Substitutions in a minibinder against a Haloarchaeobius polyketide cyclase

The target is a polyketide cyclase / dehydrase and lipid transport protein from Haloarchaeobius.

Target sequence: MNTVSLTRSIDGSADAVRDAVGDLQAFTEAAGFDGVTVEDDVVTITNHVGLLEIQLELVVTRDDPETLVLEQRDGIFESMTTWYTVTGDTESCEVTAETEFALDVAIVGQVLDATVIKRQRSTELTRQLDWLQERFGDGP

Starting binder sequence: QEEEREREEKRLKKQLALLLYAPKIAYEFMLEDFADAEEDGDDGDGDVDDLLYYYFRTFKKFIKKIKKVIKKLRALQ

In silico complex, binder last:
């Protein structure tokens, strides 16, 4: 099991920032995927490798006032879950973005150090947090 | 039998998808790492050589495993 966790201070109310995190289309697009479609609680992500299209389907499994959770339903991971948690007040908040994922044991350690995938997840989450800071401003 | 073959085929296809996606990601990071090495002005030939060696070995490993997975998929045909 591999974990990536990032925390960022945002100069915006927790409620407003949480609403932005809940804008699944825009917030998921902020990560920099080649394509994003949202239908109900299902987020479909596409990335291209030449003419090949790699697809992930994520399902919203928790949508609380502070926390949004998405789980991979179908894709290249053995398992993948992402938590976005917004805590704070009317003045400022902190957003924690965390992904836990597992890769096929037959691939890990022989060919693919999980480092490349962890770096990619960290980049994607950083883009989403940067997007929030661009909309609201850096927190203290 | 047939269900087991179909499950194995699906598993191998997922492995192949990851193995094709990961080199693309690694290539993009390679470009960033080389660009960062130039911009820092701390451009020792040693840093570039270490980056080249790391990525060369990484891509070599991907190719080897991709071939192995393709052979396994053909064997299910």

All structures here are computer models, and their effects on binding are predicted rather than measured.

Does K65G improve predicted binding over the starting binder?

Result: Yes. In the binder's second helix, K65 lies against target I107 and hydrogen-bonds to the backbone of target A106, whereas glycine only grazes target V111. Binder Q15 and L19 now reach target V108 and binder K72 meets I107, although L19 leaves I107 and binder Y21 leaves target I76. Removing the long side chain may let the binder settle more favorably here. This mutant becomes the baseline.

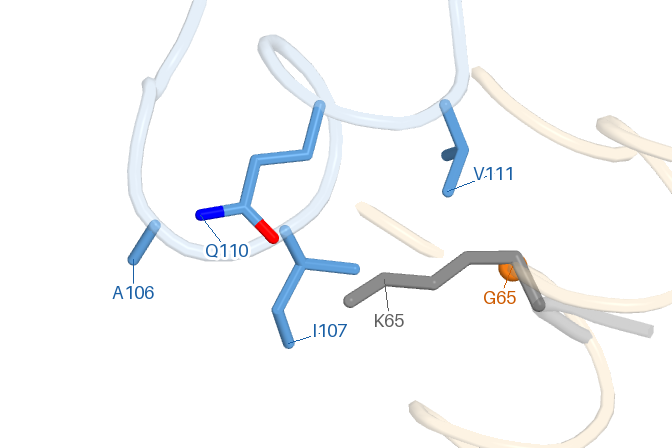
K65G near target A106, I107 and V111, with the old side chain gray, the new one orange and target residues blue. Here and below, any dashes link polar atoms that lie close in one sampled model; the discussion ignores those that don't recur across predictions.

Would A26M be a gain or a loss for predicted binding?

Result: A loss. Alanine and methionine at this first-helix position both touch target V116, so the contacts do not explain the drop. The space may simply suit a small side chain. The baseline keeps A26.

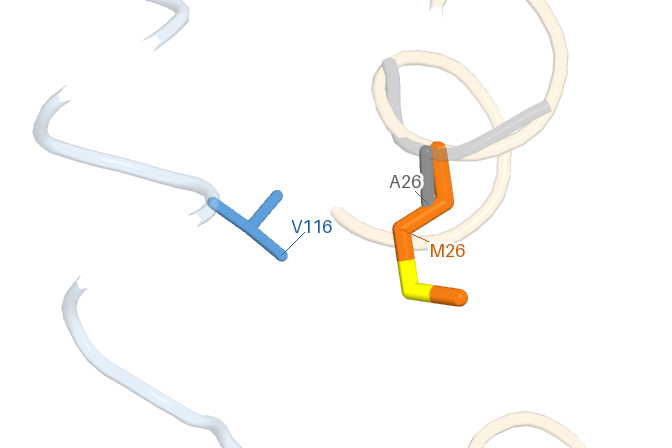
A26M beside target V116.

Would I regret ordering L12F+I25L+F34I, going by the predictions?

Result: No, modelled binding improves. In the binder's first helix, L12 only brushes target I107, while the broader F12 ring rests against A106 and I107. L25 keeps isoleucine's contacts with target V116 and Q120, and position 34 has no lasting contact either way. Binder Q15 trades packing against I107 for hydrogen bonds to the I107 and V108 backbone, and binder Y21 gains one to target N47. No substitution can be credited alone, and all three enter the baseline.

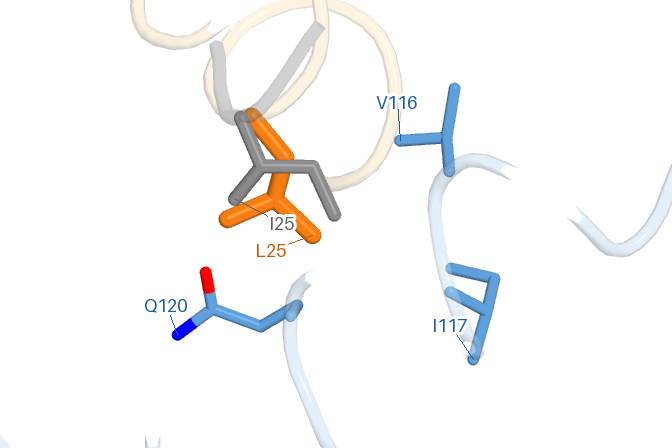
I25L beside target V116, I117 and Q120.

Does D33Q improve predicted binding?

Result: No, it makes it much worse. Binder D33, in the first helix, forms a salt bridge with target R119, which the uncharged glutamine hardly reaches. With nothing else substituted, the lost charge pairing is the likely cause. D33 stays.

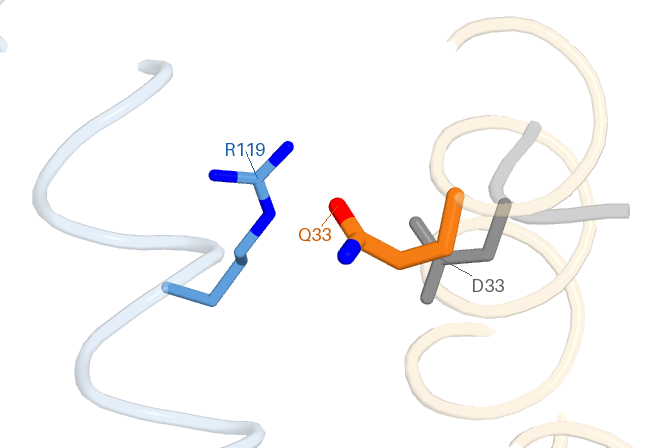
D33Q beside target R119.

Would F12Y+L19T+D33W be a gain or a loss in the model?

Result: A large loss. Binder Y12 keeps target I107 but loses A106, T19 only skims the target V108 that leucine covers, and W33 gives up the R119 salt bridge. A new salt bridge from binder K10 to target D74 does not compensate. Given D33Q, losing the acid probably contributes. The baseline stands.

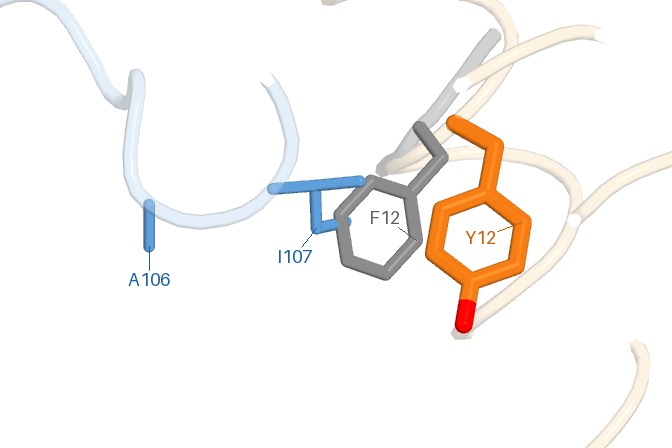
F12Y beside target A106 and I107.

Is L18Q+K24N+L25R an order I would regret?

Result: Probably, as predicted binding falls sharply. Binder L18, in the first helix, sits among target I76, V108 and L112. Q18 hydrogen-bonds to the I76 backbone and touches L103 but leaves V108 and L112. Binder N24 still meets target V49, while R25 keeps Q120 and loses V116. Binder Q15 also loses its bonds to the target backbone. Polar groups seem poorly suited to these greasy patches, and the baseline is unchanged.

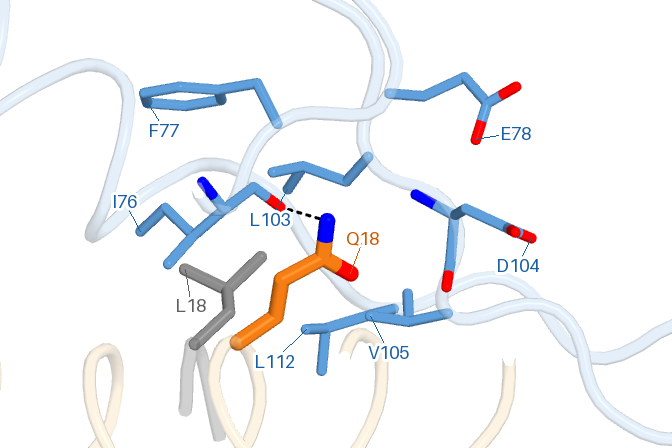
L18Q near target I76, L103 and L112.

Does L18F+E32Q+V69E improve modelled binding?

Result: No, it is far worse. Binder F18 swaps leucine's partners for target L103, I107 and I117. Q32 loses the salt bridge that E32 makes with target R119, and E69, in the second helix, abandons valine's nonpolar contact with I107 and only brushes target Q110. Any of these could be costly, and none is kept.

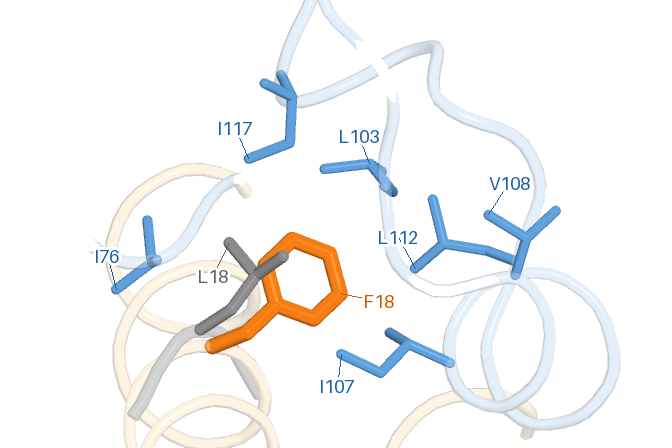
L18F among target I76, L103, I107, V108, L112 and I117.

Would L25N be a gain or a loss for predicted binding?

Result: A loss. Asparagine still reaches target Q120 but not V116. Binder Y21 also loses its hydrogen bond to target N47, and binder K24 leaves target V49. Both I25 and L25 touch V116, whereas N25 and R25 do not, suggesting that this spot needs a hydrophobic side chain. L25 stays.

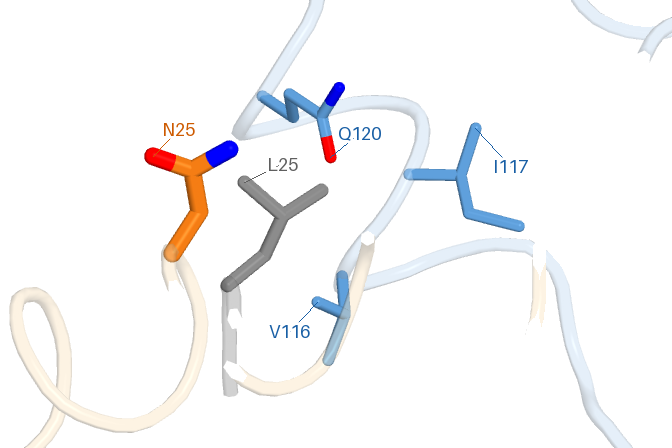
L25N beside target V116, I117 and Q120.

Would I regret ordering R11N+A17G+L25K?

Result: Probably, since computed binding gets worse. Binder N11 reduces arginine's salt bridge with target D104 to a hydrogen bond. Position 17 remains at the fringe of target I54 and I76, though glycine may loosen the first helix. K25 misses target V116, like the other polar replacements there. The causes cannot be separated, and the baseline holds.

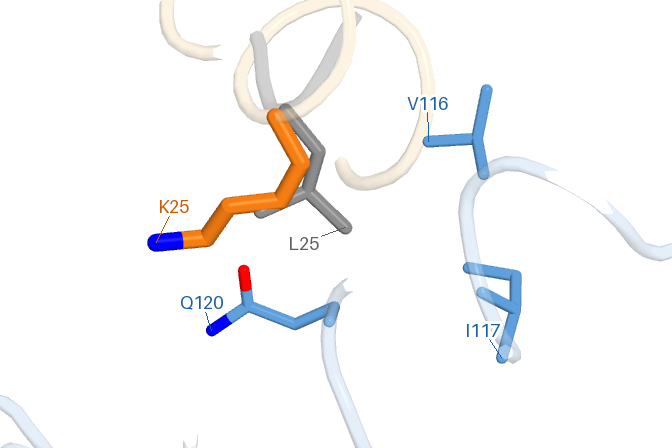
L25K beside target V116, I117 and Q120.

Does G44E improve predicted binding?

Result: No, it is roughly neutral. Position 44 lies in a binder loop, and neither residue makes lasting contact with the target, so the added charge has no evident partner. The baseline keeps G44.

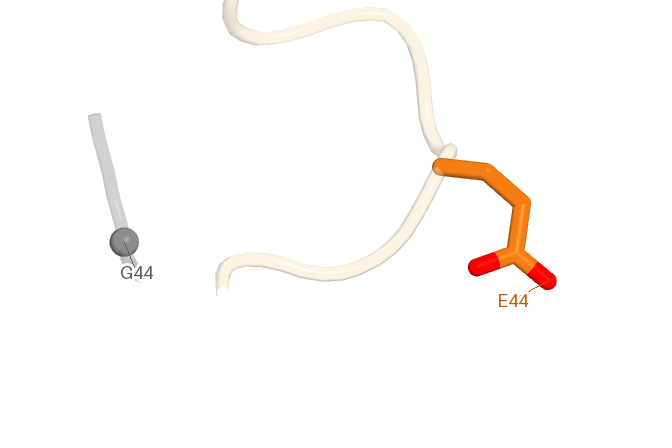
G44E, with the old binder laid onto the new pose and no target residue close enough to draw.

Would K61R be a gain or a loss in the model?

Result: Neither one. Lysine at this second-helix position just brushes target V111. Arginine keeps the positive charge and also approaches target D113, but forms no salt bridge. The position appears peripheral, and K61 stays.

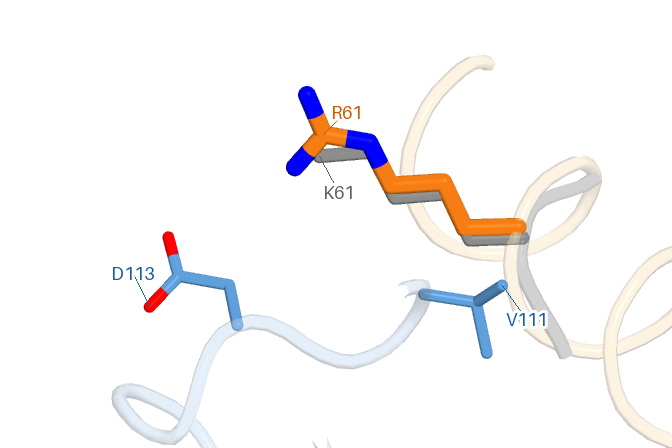
K61R near target V111 and D113.

Is K14V+A22S+F62V an order I would regret?

Result: Probably, because predicted binding is much worse. Binder V14 touches target I76 but cannot replace lysine's salt bridge to D74, although binder K10 picks one up. S22 moves from the edge of target V116 and I117 onto L112, while V62, in the second helix, retains only a trace of phenylalanine's contact with L112. Binder Q15 also loses its bonds to the target backbone. The blame may be shared, and nothing is carried forward.

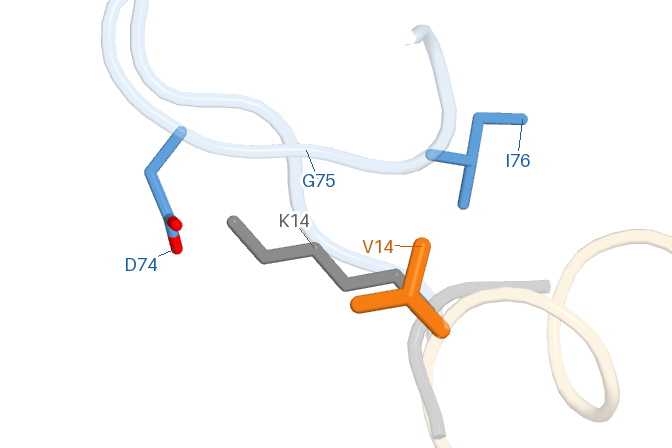
K14V beside target D74, G75 and I76.

Does Y21Q improve predicted binding?

Result: No, it makes it far worse. Binder Y21 lies across target N47, V49 and I54 and hydrogen-bonds to N47. Glutamine keeps V49 and I54 but loses N47 entirely, and binder K24 slips off V49. Tyrosine's broad ring and polar tip seem well matched to this partly greasy, partly polar strand surface. Y21 stays.

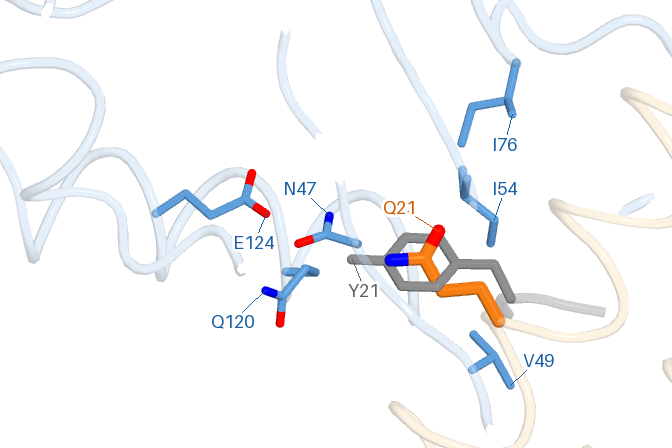
Y21Q near target N47, V49 and I54.

Would R11M+F12W+F62L be a gain or a loss for computed binding?

Result: A loss. Binder M11 has no charge to pair with target D104 and scarcely touches it. W12 keeps target A106 and I107, and L62 keeps L112. The missing salt bridge is the clearest suspect, though the altered sizes at 12 and 62 could also matter. The baseline stands.

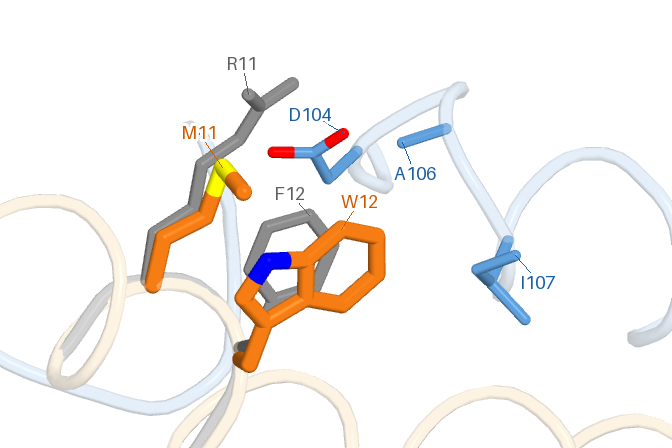
F12W+R11M near target D104, A106 and I107.

Would I regret ordering R11I+A22L+F29I?

Result: Probably, as modelled binding drops steeply. Binder I11 forfeits the salt bridge to target D104. F29 spans target V116, R119 and Q120 from the first helix, whereas I29 reaches only R119. L22 gains firmer contact with target L112 and I117, but that apparently cannot offset the losses, which include binder Q15's bonds to the target backbone. None is adopted.

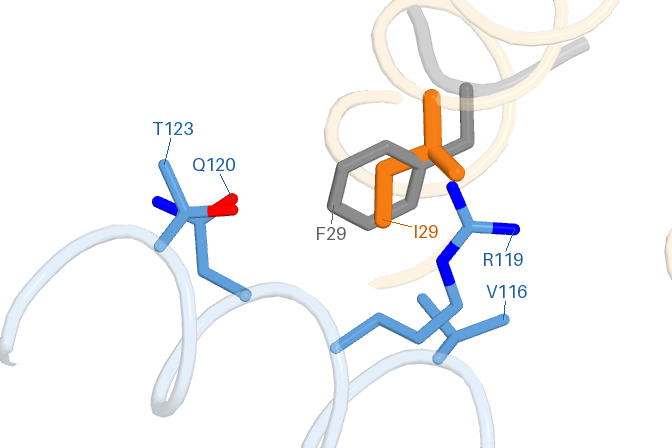
F29I near target V116, R119, Q120 and T123.

Does L19N+D33E+F62Y improve predicted binding?

Result: No, it makes it worse. Binder E33 preserves the salt bridge with target R119, so suspicion falls more on the others. N19 loosens leucine's contact with target V108, and Y62 loosens phenylalanine's with L112, each bringing a polar group to a nonpolar surface. The baseline is unchanged.

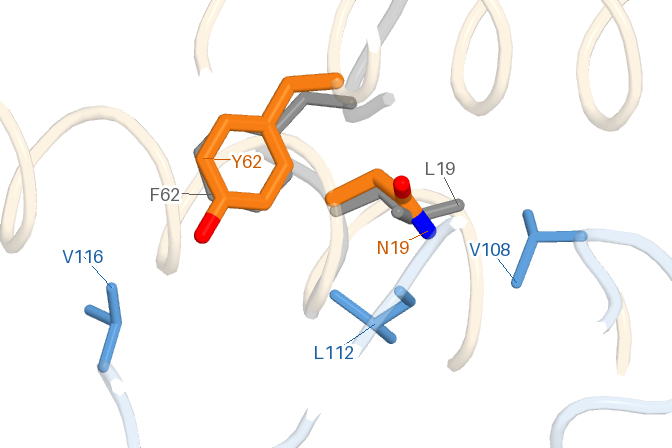
F62Y+L19N near target V108, L112 and V116.

Would F62A be a gain or a loss in the model?

Result: A loss. Alanine no longer reaches target L112 and only grazes V111. Despite some new packing elsewhere, binder F12 leaves target I107 and binder Q15 loses its bonds to the I107 and V108 backbone. This lone substitution suggests that the ring both covers L112 and helps seat the neighboring helix. F62 stays.

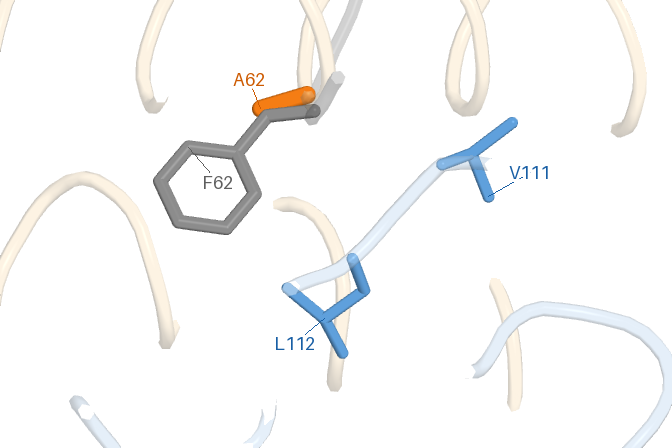
F62A near target V111 and L112.

Is L18F+D49A+T58I an order I would regret?

Result: Probably, since predicted binding gets worse. Binder F18 keeps target I76 and L112 and adds L103 and I117, but loses V108. In the second helix, position 49 stays clear of the target, and I58 meets target V116 more firmly than threonine does. As in the earlier L18F mutant, binder Q15 loses its backbone hydrogen bonds, hinting that the ring disturbs the local fit. The baseline holds.

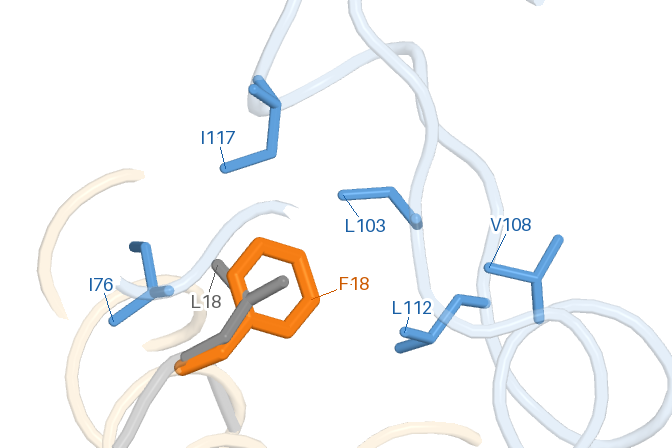
L18F among target I76, L103, V108, L112 and I117.

Does K72L improve predicted binding?

Result: No, it is about the same. Leucine at this second-helix position settles against target I107, which lysine only skims. Binder R11 and Q15 also gain contact with I107, and binder K64 with target V111, but Q15 loses its hydrogen bonds to D104, I107 and V108. The changes may cancel, so losing those bonds need not always be costly. K72 stays.

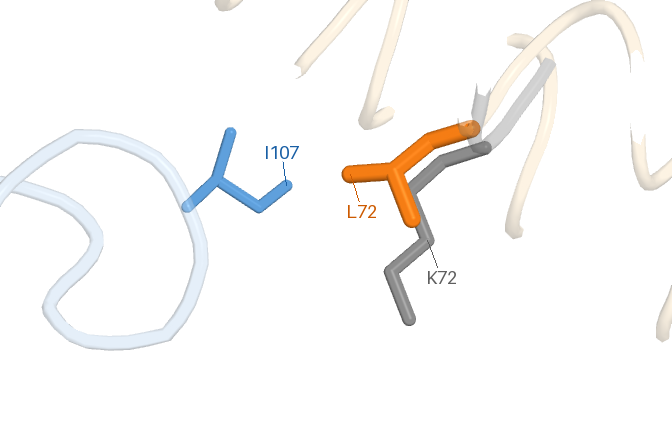
K72L beside target I107.

The best design overall is K65G+L12F+I25L+F34I, which has a confidently modelled interface and is predicted to bind far better than the starting binder.

Final binder sequence: QEEEREREEKRFKKQLALLLYAPKLAYEFMLEDIADAEEDGDDGDGDVDDLLYYYFRTFKKFIKGIKKVIKKLRALQ

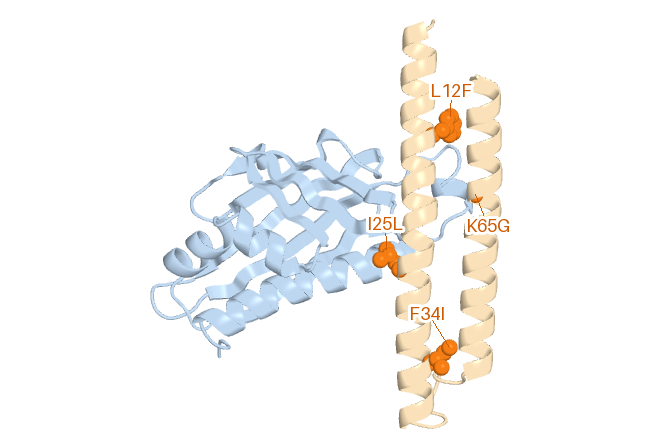
The whole final complex, with the target pale blue, the binder pale orange and side chains that differ from the start as orange spheres.

Against this target, the predictions favor a hydrophobic interface edged with matched charges, carried mostly by the binder's first helix. The clearest evidence comes from single substitutions, which support an acid at binder position 33 for target R119, tyrosine at 21 for N47, V49 and I54, a hydrophobic residue at 25 for V116, and phenylalanine at 62 for L112. They also favor alanine over methionine at 26, and glycine over lysine at 65.

Combined mutants suggest, less firmly, keeping binder R11, K14 and E32 opposite target D104, D74 and R119. They likewise point to leucines at binder positions 18 and 19 for the patch around target V108, and phenylalanines at 12 for A106 and I107 and at 29 for V116, R119 and Q120. Binder Q15 hydrogen-bonds around target D104 to V108, though it is never itself substituted.

The models argue against removing these charges, placing polar side chains on the nonpolar patches, and assuming that more bulk or more contact must help. The substitutions tried at binder positions 44, 61 and 72 make little predicted difference.